The target was a winged helix-turn-helix domain-containing protein from Nocardioides, and the sequence used may represent a single domain of it.

Target sequence: MALTNGTRKRTPQTEFKPYIVALLQEVGGEQHVDDLFAELEARMEPILLPGDYETMPPQNEVRWRYNARWARKALVDDGLLMPPRRPGFWELTSEGRAIIVD

The binder was a nanobody (VHH), which began as: EVQLVESGGGLVQPGGSLRLSCAASGGTSRRIVSGWFRQAPGKEREFVAAIIPIGDGGAYADSVKGRFTISADNSKNTAYLQMNSLKPEDTAVYYCAKRRLNSLNDWGQGTLVTVSS

Folding the sequences together gives this model.
């Protein structure tokens, strides 16, 4: 008998939040998404899992990037990141610059 | 669990000054209160000021920049908010908080600041 396993393990979306905030704090509060994703992957590599590298329909974006974008939306809703206002840039709010990341 | 107790609120005329204090106890971290928030009647709680963890200085809401100054005395586990040039719009209950990115936050009970002629 074969059991169907549809999804490999992946890093929970909430794990991306502290890395995103810490990275933005270190680079002065804002960063273009291309550079941000490169640095984010490097920092998160030890905890990224095989499922994080699978592609997501319909745009076929890599799952960890998709989850990072959802983590960004949650951070915007929490008042820690600015709503999108400059194409491709992720920006901390004043509160986001000050929040403790442990 | 950290306990936070605010003090220093009161009634003050427009243009006046107040200094709020937030004493922290019960935690093991050397970092004190990370920030101040306020809530006016019928409004949502809003960020006022916080100590920036990396580097030196504070972060401030636009509405208070240049008028409010945040500081800390780590030896006393106490944070201070110096409020100058107060306006009626600053009337609110002021809360100190230790905000952490994960959901574990600590809030004080609040201290009322009333700015009125």
């Amino acid at each position: 008998m074969a059991l169907t396993n549809g999804t490999r393990k992946r890093t929970p979306q909430t794990e991306f939040k502290p890395y995103i905030v810490a990275l933005l704090q270190e680079v002065g509060g804002e960063q273009h998404v291309d550079d941000l994703f490169a640095e984010l992957e490097a920092r998160m590599e030890p905890i990224l899992l095989p499922g994080d590298y699978e592609t997501m329909p319909p745009q076929n974006e890599v799952r960890w990037r998709y989850n990072a974008r959802w983590a960004r939306k949650a951070l915007v809703d929490d008042g820690l990141l600015m709503p999108p206002r400059r194409p491709g840039f992720w920006e901390l709010t004043s509160e986001g610059r000050a929040i403790i990341v442990d | 669990e950290v306990q936070l107790v605010e003090s220093g609120g009161g009634l003050v005329q427009p243009g006046g000054s107040l200094r709020l204090s937030c004493a922290a106890s019960g935690g093991t971290s050397r970092r004190i209160v990370s920030g101040w928030f306020r809530q006016a009647p019928g409004k949502e709680r809003e960020f006022v000021a916080a100590i920036i963890p990396i580097g030196d200085g504070g972060a401030y809401a636009d509405s208070v920049k240049g008028r409010f100054t945040i500081s800390a005395d780590n030896s006393k586990n106490t944070a201070y908010l110096q409020m100058n040039s107060l306006k009626p719009e600053d009337t609110a209950v002021y809360y100190c908080a230790k905000r952490r990115l994960n959901s574990l936050n600590d809030w004080g009970q609040g201290t009322l600041v009333t700015v009125s002629s």

The site lay at the C-terminal end of the target, where a helix bearing Ser94, Glu95, Arg97 and Ala98 led into a loop running from Ile99 to Asp102. An earlier target helix contributed Lys17, Pro18 and Val21. Residues are numbered sequentially along each chain, without an antibody numbering scheme. No binding was measured, and every structure and outcome described here is a computed prediction.

In the starting design, which served as the first lead, the binder's framework residues Phe37, Phe47 and Tyr60, together with Ala59 of CDR2, covered target Ser94 and Glu95. CDR3 ran beside the terminal loop, with binder Arg99 and Leu101 both hydrogen bonded, backbone to backbone, to target Ile100. Each round applied one or more replacements to the current lead and was judged against it.

## Round 1: P53W/R99L

The paired replacement P53W/R99L weakened predicted binding. In the lead, binder Pro53 in CDR2 rested on target Ala98, while binder Arg99 formed a salt bridge with target Glu95 and lay against target Ile99. The variant could not be placed reliably, so its contacts were unknown. Leucine cannot form the salt bridge, but this round did not separate that loss from any effect of the tryptophan.

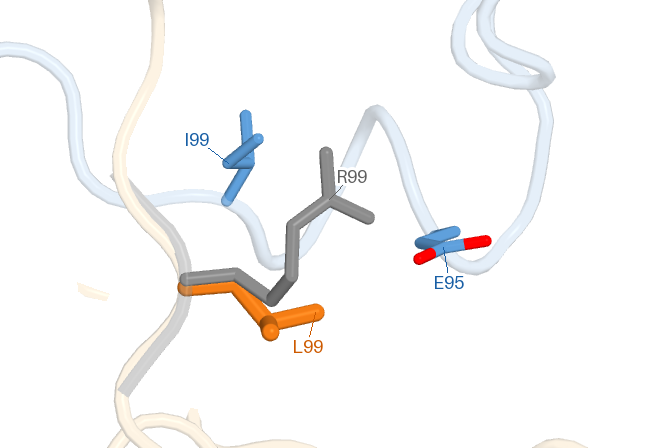
The R99L replacement, with the old side chain in gray, the new one in orange and target Glu95 and Ile99 in blue. Each close-up shows one of several predicted models, with close polar atoms joined by dashes; the text goes by what most predictions agree on, which may be fewer bonds.

## Round 2: R99L

Made alone, R99L also gave weaker predicted binding. No dependable model of the complex emerged. Leucine is hydrophobic enough to suit target Ile99 but offers no charge to target Glu95, which suggested that the ion pair was an important part of the arginine's contribution.

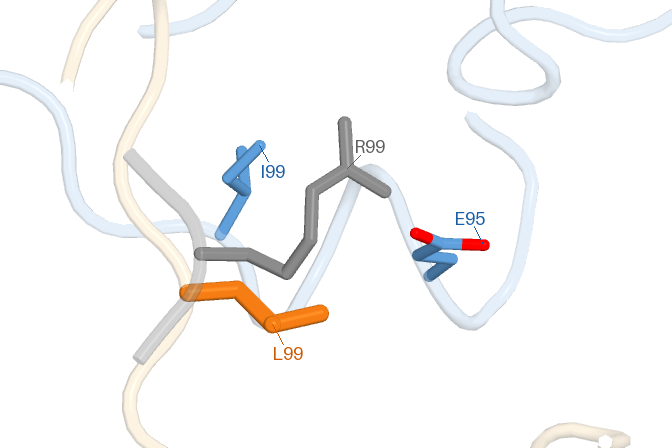
R99L beside target Glu95 and Ile99.

## Round 3: S34R/I52L

Predicted binding was about the same with S34R/I52L, and the pair was not kept. Binder Ser34 in CDR1 had touched target Ile100, whereas arginine found no consistent partner. In CDR2, binder Ile52 had only grazed target Arg97, and leucine settled against both Arg97 and Ala98. The gain and loss may have cancelled, or neither may have mattered much.

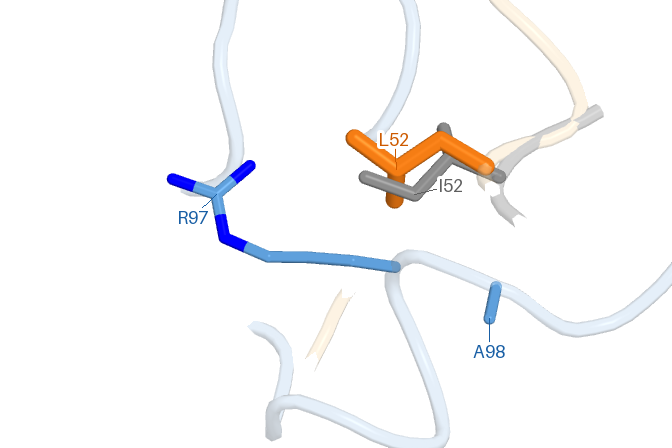
I52L with target Arg97 and Ala98.

## Round 4: A59L/L101Y

With A59L/L101Y, predicted binding became far weaker. Binder Ala59 had sat against target Ser94, and binder Leu101 had nestled among target Lys17, Pro18, Val21 and Ile99, a largely nonpolar patch. The variant's position was uncertain. Both replacements added bulk at existing contacts, so crowding at either site was plausible.

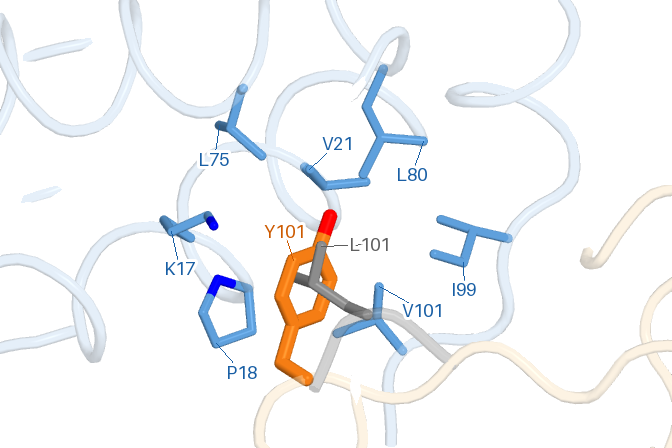
L101Y among target Lys17, Pro18, Val21, Leu75, Leu80, Ile99 and Val101.

## Round 5: S34I/A50M

The S34I/A50M variant was predicted to bind more weakly. Binder Ser34 had contacted target Ile100, and Ala50 in the binder's CDR2 had been just within reach of target Ala98. Larger hydrophobic groups may not have fitted these spaces, although without a trustworthy structure or a single replacement, neither could be held responsible.

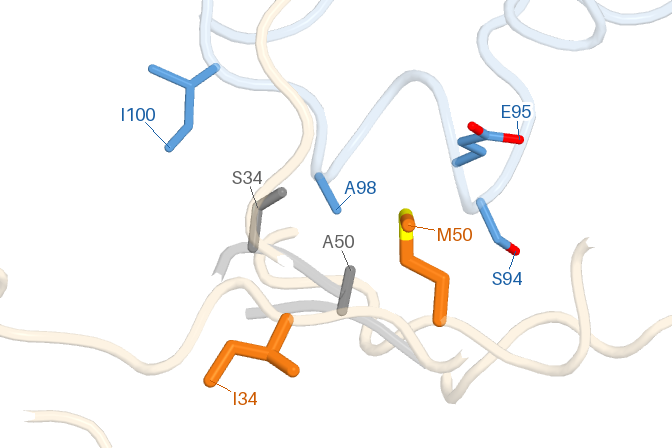
A50M and S34I with target Ser94, Glu95, Ala98 and Ile100.

## Round 6: R99V/L101S

Introducing R99V/L101S made predicted binding much weaker. The new contacts could not be established. Valine removed the charge that had paired with target Glu95, and serine withdrew the hydrocarbon that had covered target Pro18, Val21 and Ile99. Both new residues could in principle still make the backbone hydrogen bonds, which suggested that this capacity alone was insufficient.

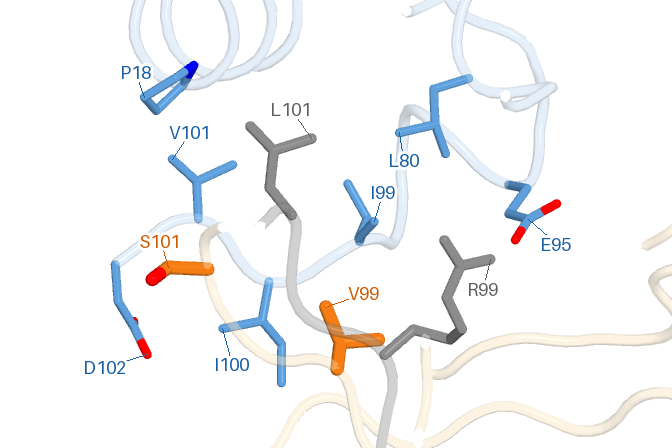
L101S and R99V, laid onto the earlier design's pose, with target Pro18, Leu80, Glu95 and Ile99 to Asp102.

## Round 7: I51G

I51G left predicted binding essentially unchanged and was not adopted. This CDR2 position made only marginal contact with target Ala98 as either isoleucine or glycine. Elsewhere, binder Phe47 gained contact with target Ala98, while binder Arg100 and Leu101 ceased to pack against target Asp102 and Lys17, respectively. The side chain at position 51 appeared to add little to the interface.

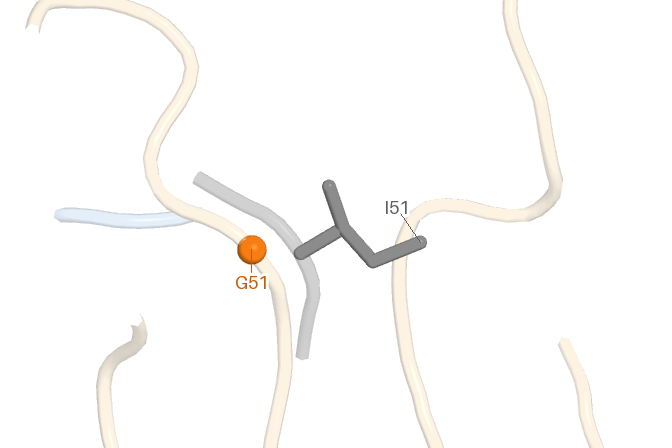
I51G, with no target residue near enough to be drawn.

## Round 8: I52N

Weaker predicted binding followed the single replacement I52N. Binder Ile52 had merely brushed target Arg97, and the variant yielded no reliable arrangement, so the contacts did not explain the loss. Since leucine had been tolerated in round 3, the position may have preferred a nonpolar side chain, perhaps to support the shape of CDR2.

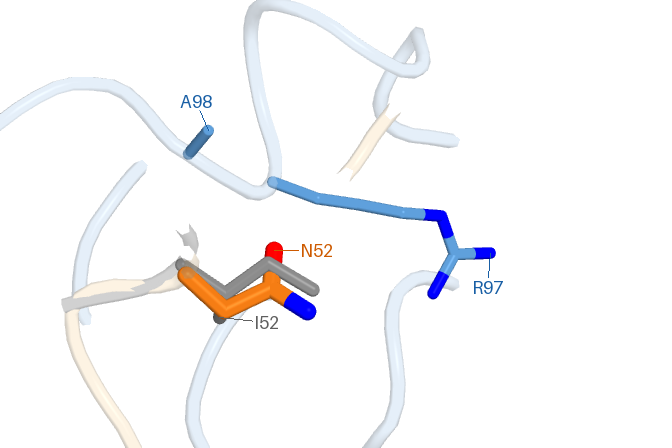
I52N near target Arg97 and Ala98.

## Round 9: I51V

The replacement I51V made no appreciable difference to predicted binding, and the current lead stood. Valine, like isoleucine, scarcely reached target Ala98. Binder Arg100 again lost its packing against target Asp102 without evident cost.

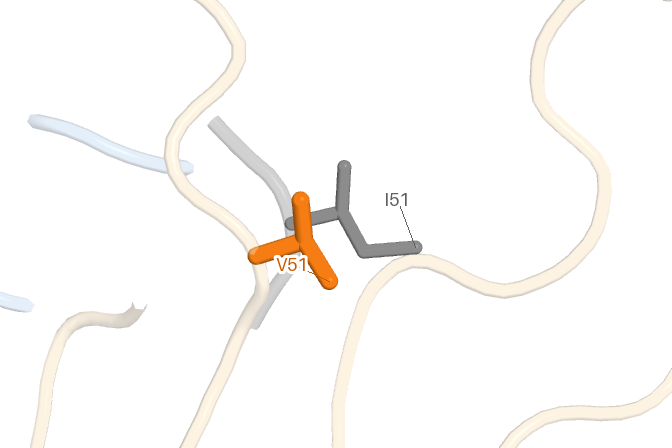
I51V, with no target residue within drawing distance.

## Round 10: S34E/I51L

S34E/I51L was predicted to bind about as strongly as the current lead and was set aside. Binder Glu34 gave up the serine's contact with target Ile100, and binder Leu51 stayed at the fringe of target Ala98. The packing of binder Arg100 on target Asp102 and of binder Leu101 on target Lys17 also lapsed. Position 34 had now accepted either charge, suggesting that its original contact was dispensable.

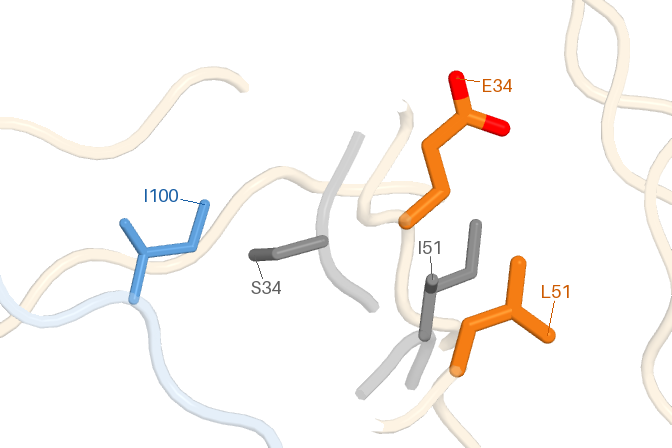
I51L and S34E with target Ile100.

## Round 11: K98R/R99Q

Predicted binding was weaker after K98R/R99Q. Binder Lys98 had leaned on target Ile100, next to the salt bridge between binder Arg99 and target Glu95. The variant could not be positioned with confidence. Glutamine can hydrogen bond but is uncharged, and an arginine one position earlier apparently did not compensate, though K98R may have carried a cost of its own.

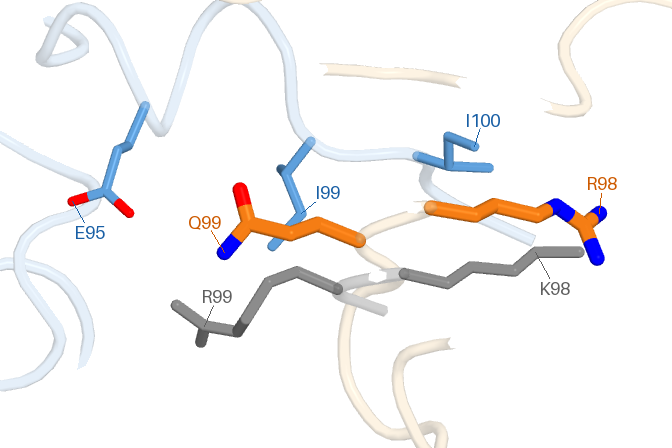
R99Q and K98R with target Glu95, Ile99 and Ile100.

## Round 12: I52Y/L101S

The combination I52Y/L101S greatly weakened predicted binding. No credible geometry was obtained for it. Binder Ile52 had been peripheral, near target Arg97, whereas binder Leu101 had occupied the patch around target Pro18 and Ile99. Loss of that nonpolar packing was the likelier cause, consistent with rounds 4 and 6, although none of these rounds changed Leu101 alone.

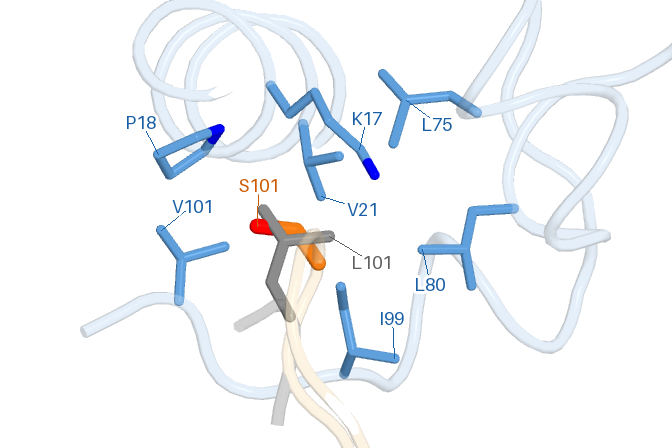
L101S among target Lys17, Pro18, Val21, Leu75, Leu80, Ile99 and Val101.

## Round 13: A59F

On its own, A59F produced far weaker predicted binding. The methyl group of binder Ala59 had fitted against target Ser94, and with phenylalanine the binding mode was unresolved. An aromatic ring probably could not be accommodated so near the helix, which implied that A59L might also have contributed to the loss in round 4.

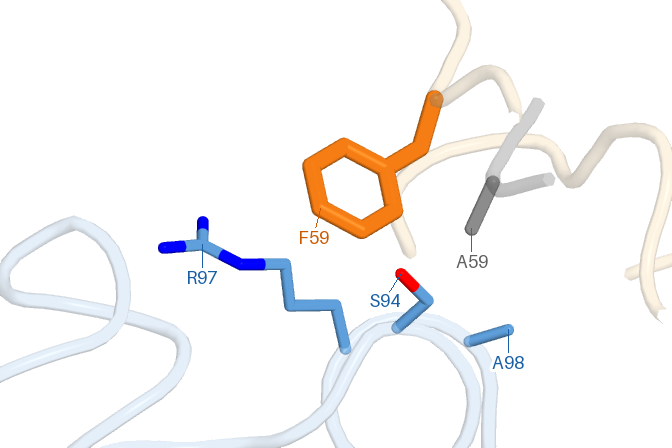
A59F beside target Ser94, Arg97 and Ala98.

## Round 14: P53M

The single replacement P53M strengthened predicted binding, and the variant became the current lead. Binder Pro53 had contacted only target Ala98. Methionine kept that contact, extended to target Gln25, Ile99 and Ile100, and formed a backbone-to-backbone hydrogen bond with target Arg97, while binder Arg100 stopped packing against target Asp102.

Two features could account for the gain. Methionine's long, flexible side chain can follow an uneven nonpolar surface, and removing proline both relaxes the backbone and restores an amide hydrogen able to donate a hydrogen bond.

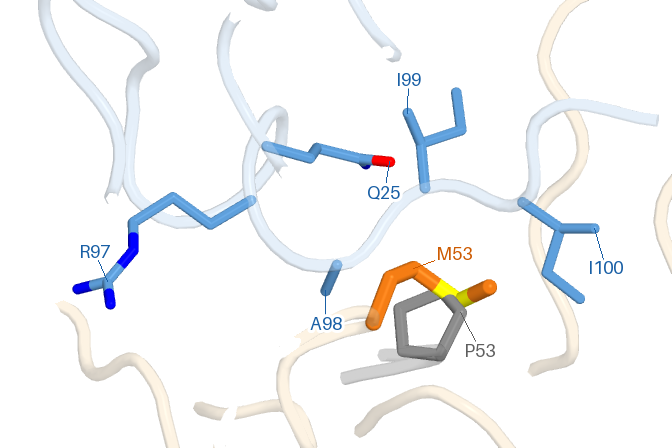
P53M with target Gln25, Arg97, Ala98, Ile99 and Ile100.

## Round 15: V33S/R100Y

Adding V33S/R100Y made predicted binding stronger again, and both replacements were carried forward with P53M. Binder Val33 in CDR1 had lacked a stable contact, whereas serine lay against target Ile100. In the preceding lead, binder Arg100 had packed against target Ile100, and tyrosine covered both Ile100 and Asp102. Binder Leu101 also reached target Val101, and the backbone of binder Asn102 hydrogen bonded to target Asp102, although binder Phe37 lost contact with target Glu95.

The flat aromatic ring may have helped seat CDR3 along the terminal loop, and the smaller serine may have allowed a closer approach. Their separate contributions were not established.

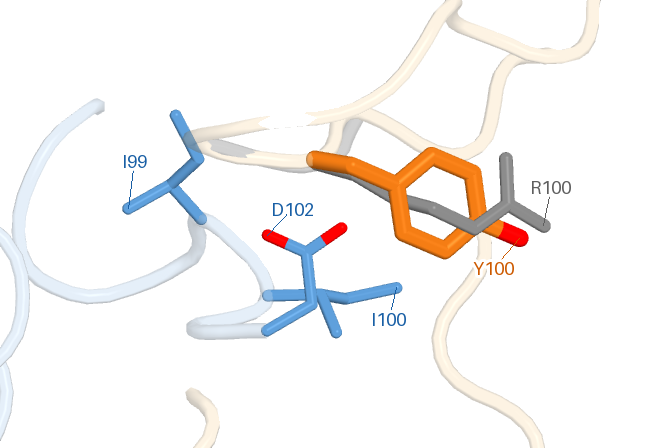
R100Y with target Ile99, Ile100 and Asp102.

## Round 16: R99L/N105Y

Against the new lead, R99L/N105Y gave much weaker predicted binding. Binder Leu99 kept the packing against target Ile99 and the backbone bond to target Ile100, but touched target Glu95 without a salt bridge. In CDR3, binder Asn105 had had no steady partner, while tyrosine hydrogen bonded to target Glu95 and rested on target Ile99. However, binder Tyr100 and Asn102 lost their contacts with target Asp102, as did binder Leu101 with target Val101. A neutral hydrogen bond seemingly could not make up for the missing ion pair and the looser hold on the terminus.

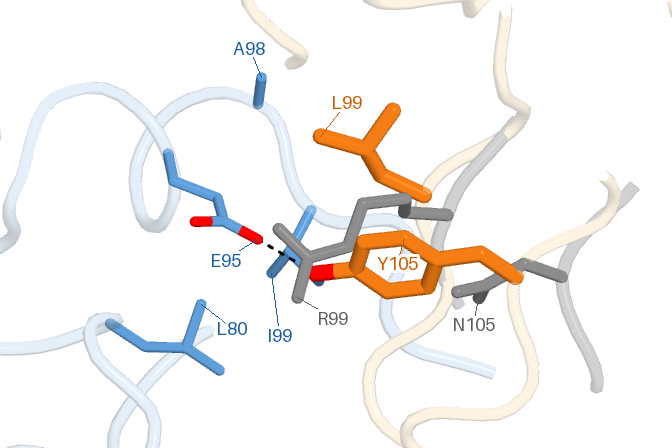
R99L and N105Y with target Leu80, Glu95, Ala98 and Ile99.

## Round 17: R99L/Y100V

R99L/Y100V was likewise predicted to bind far more weakly. The modelled complex was too uncertain to interpret. The replacements removed both the charge facing target Glu95 and the ring spanning target Ile100 and Asp102. Round 2 pointed to the first as a cause, and the shorter reach of valine may have added to it.

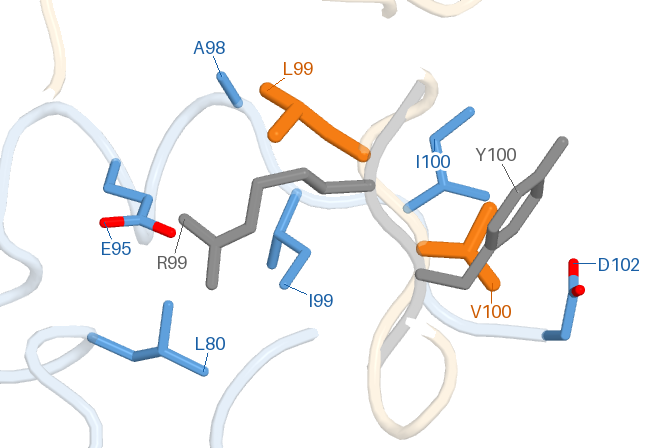
R99L and Y100V with target Leu80, Glu95, Ala98, Ile99, Ile100 and Asp102.

## Round 18: Y100V/N105Y

For Y100V/N105Y, predicted binding was far weaker than for the current lead. Binder Arg99 was retained, yet no convincing placement was found. Valine may have failed to cover target Ile100 and Asp102 as tyrosine had, or the added bulk at binder position 105, previously without a stable contact, may have disturbed CDR3. Neither replacement was tested alone.

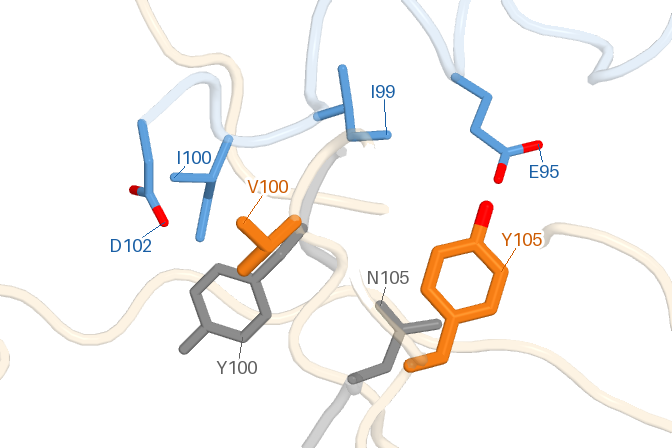
Y100V and N105Y with target Glu95, Ile99, Ile100 and Asp102.

## The resulting design

The best design overall carried V33S/P53M/R100Y. Its predicted binding was far stronger than that of the starting nanobody, and its interface was modelled with moderate confidence.

Final sequence: EVQLVESGGGLVQPGGSLRLSCAASGGTSRRISSGWFRQAPGKEREFVAAIIMIGDGGAYADSVKGRFTISADNSKNTAYLQMNSLKPEDTAVYYCAKRYLNSLNDWGQGTLVTVSS

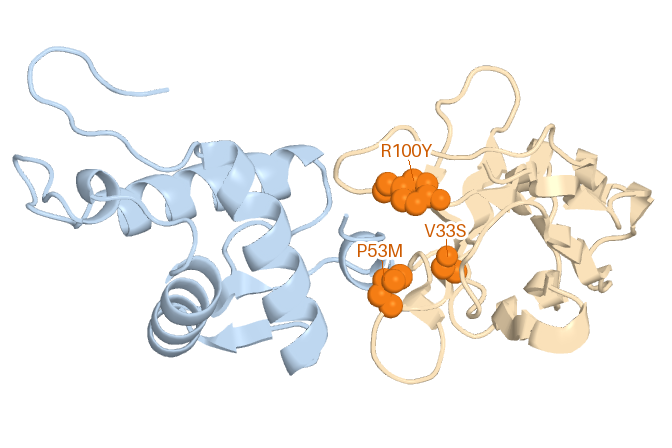
The whole final complex, with the target in pale blue, the binder in pale orange and the side chains changed by V33S/P53M/R100Y as orange spheres.

The predictions favored a binder whose CDR3 paired with the backbone of target Ile100 and supported that pairing with matched side chains. These were a positively charged arginine at binder position 99 for target Glu95, and an aliphatic leucine at 101 for target Pro18, Ile99 and Val101, although the evidence for leucine came only from paired replacements. Tyrosine at binder position 100 and serine at 33 were favored jointly, and in the final model binder Asn102 and Ser103 added hydrogen bonds to target Asp102.

In CDR2, the predictions favored a flexible, hydrophobic methionine at 53, reaching from target Gln25 to Ile100, a nonpolar residue at 52 beside target Arg97, and a small residue at 59 against target Ser94. Binder position 51 tolerated every residue tried, and position 34 accepted either charge, without gain. The changes to avoid, on these predictions, were neutralizing binder Arg99, enlarging Ala59 and placing asparagine at 52, and, less certainly, exchanging binder Leu101 for serine or tyrosine or shortening Tyr100 to valine.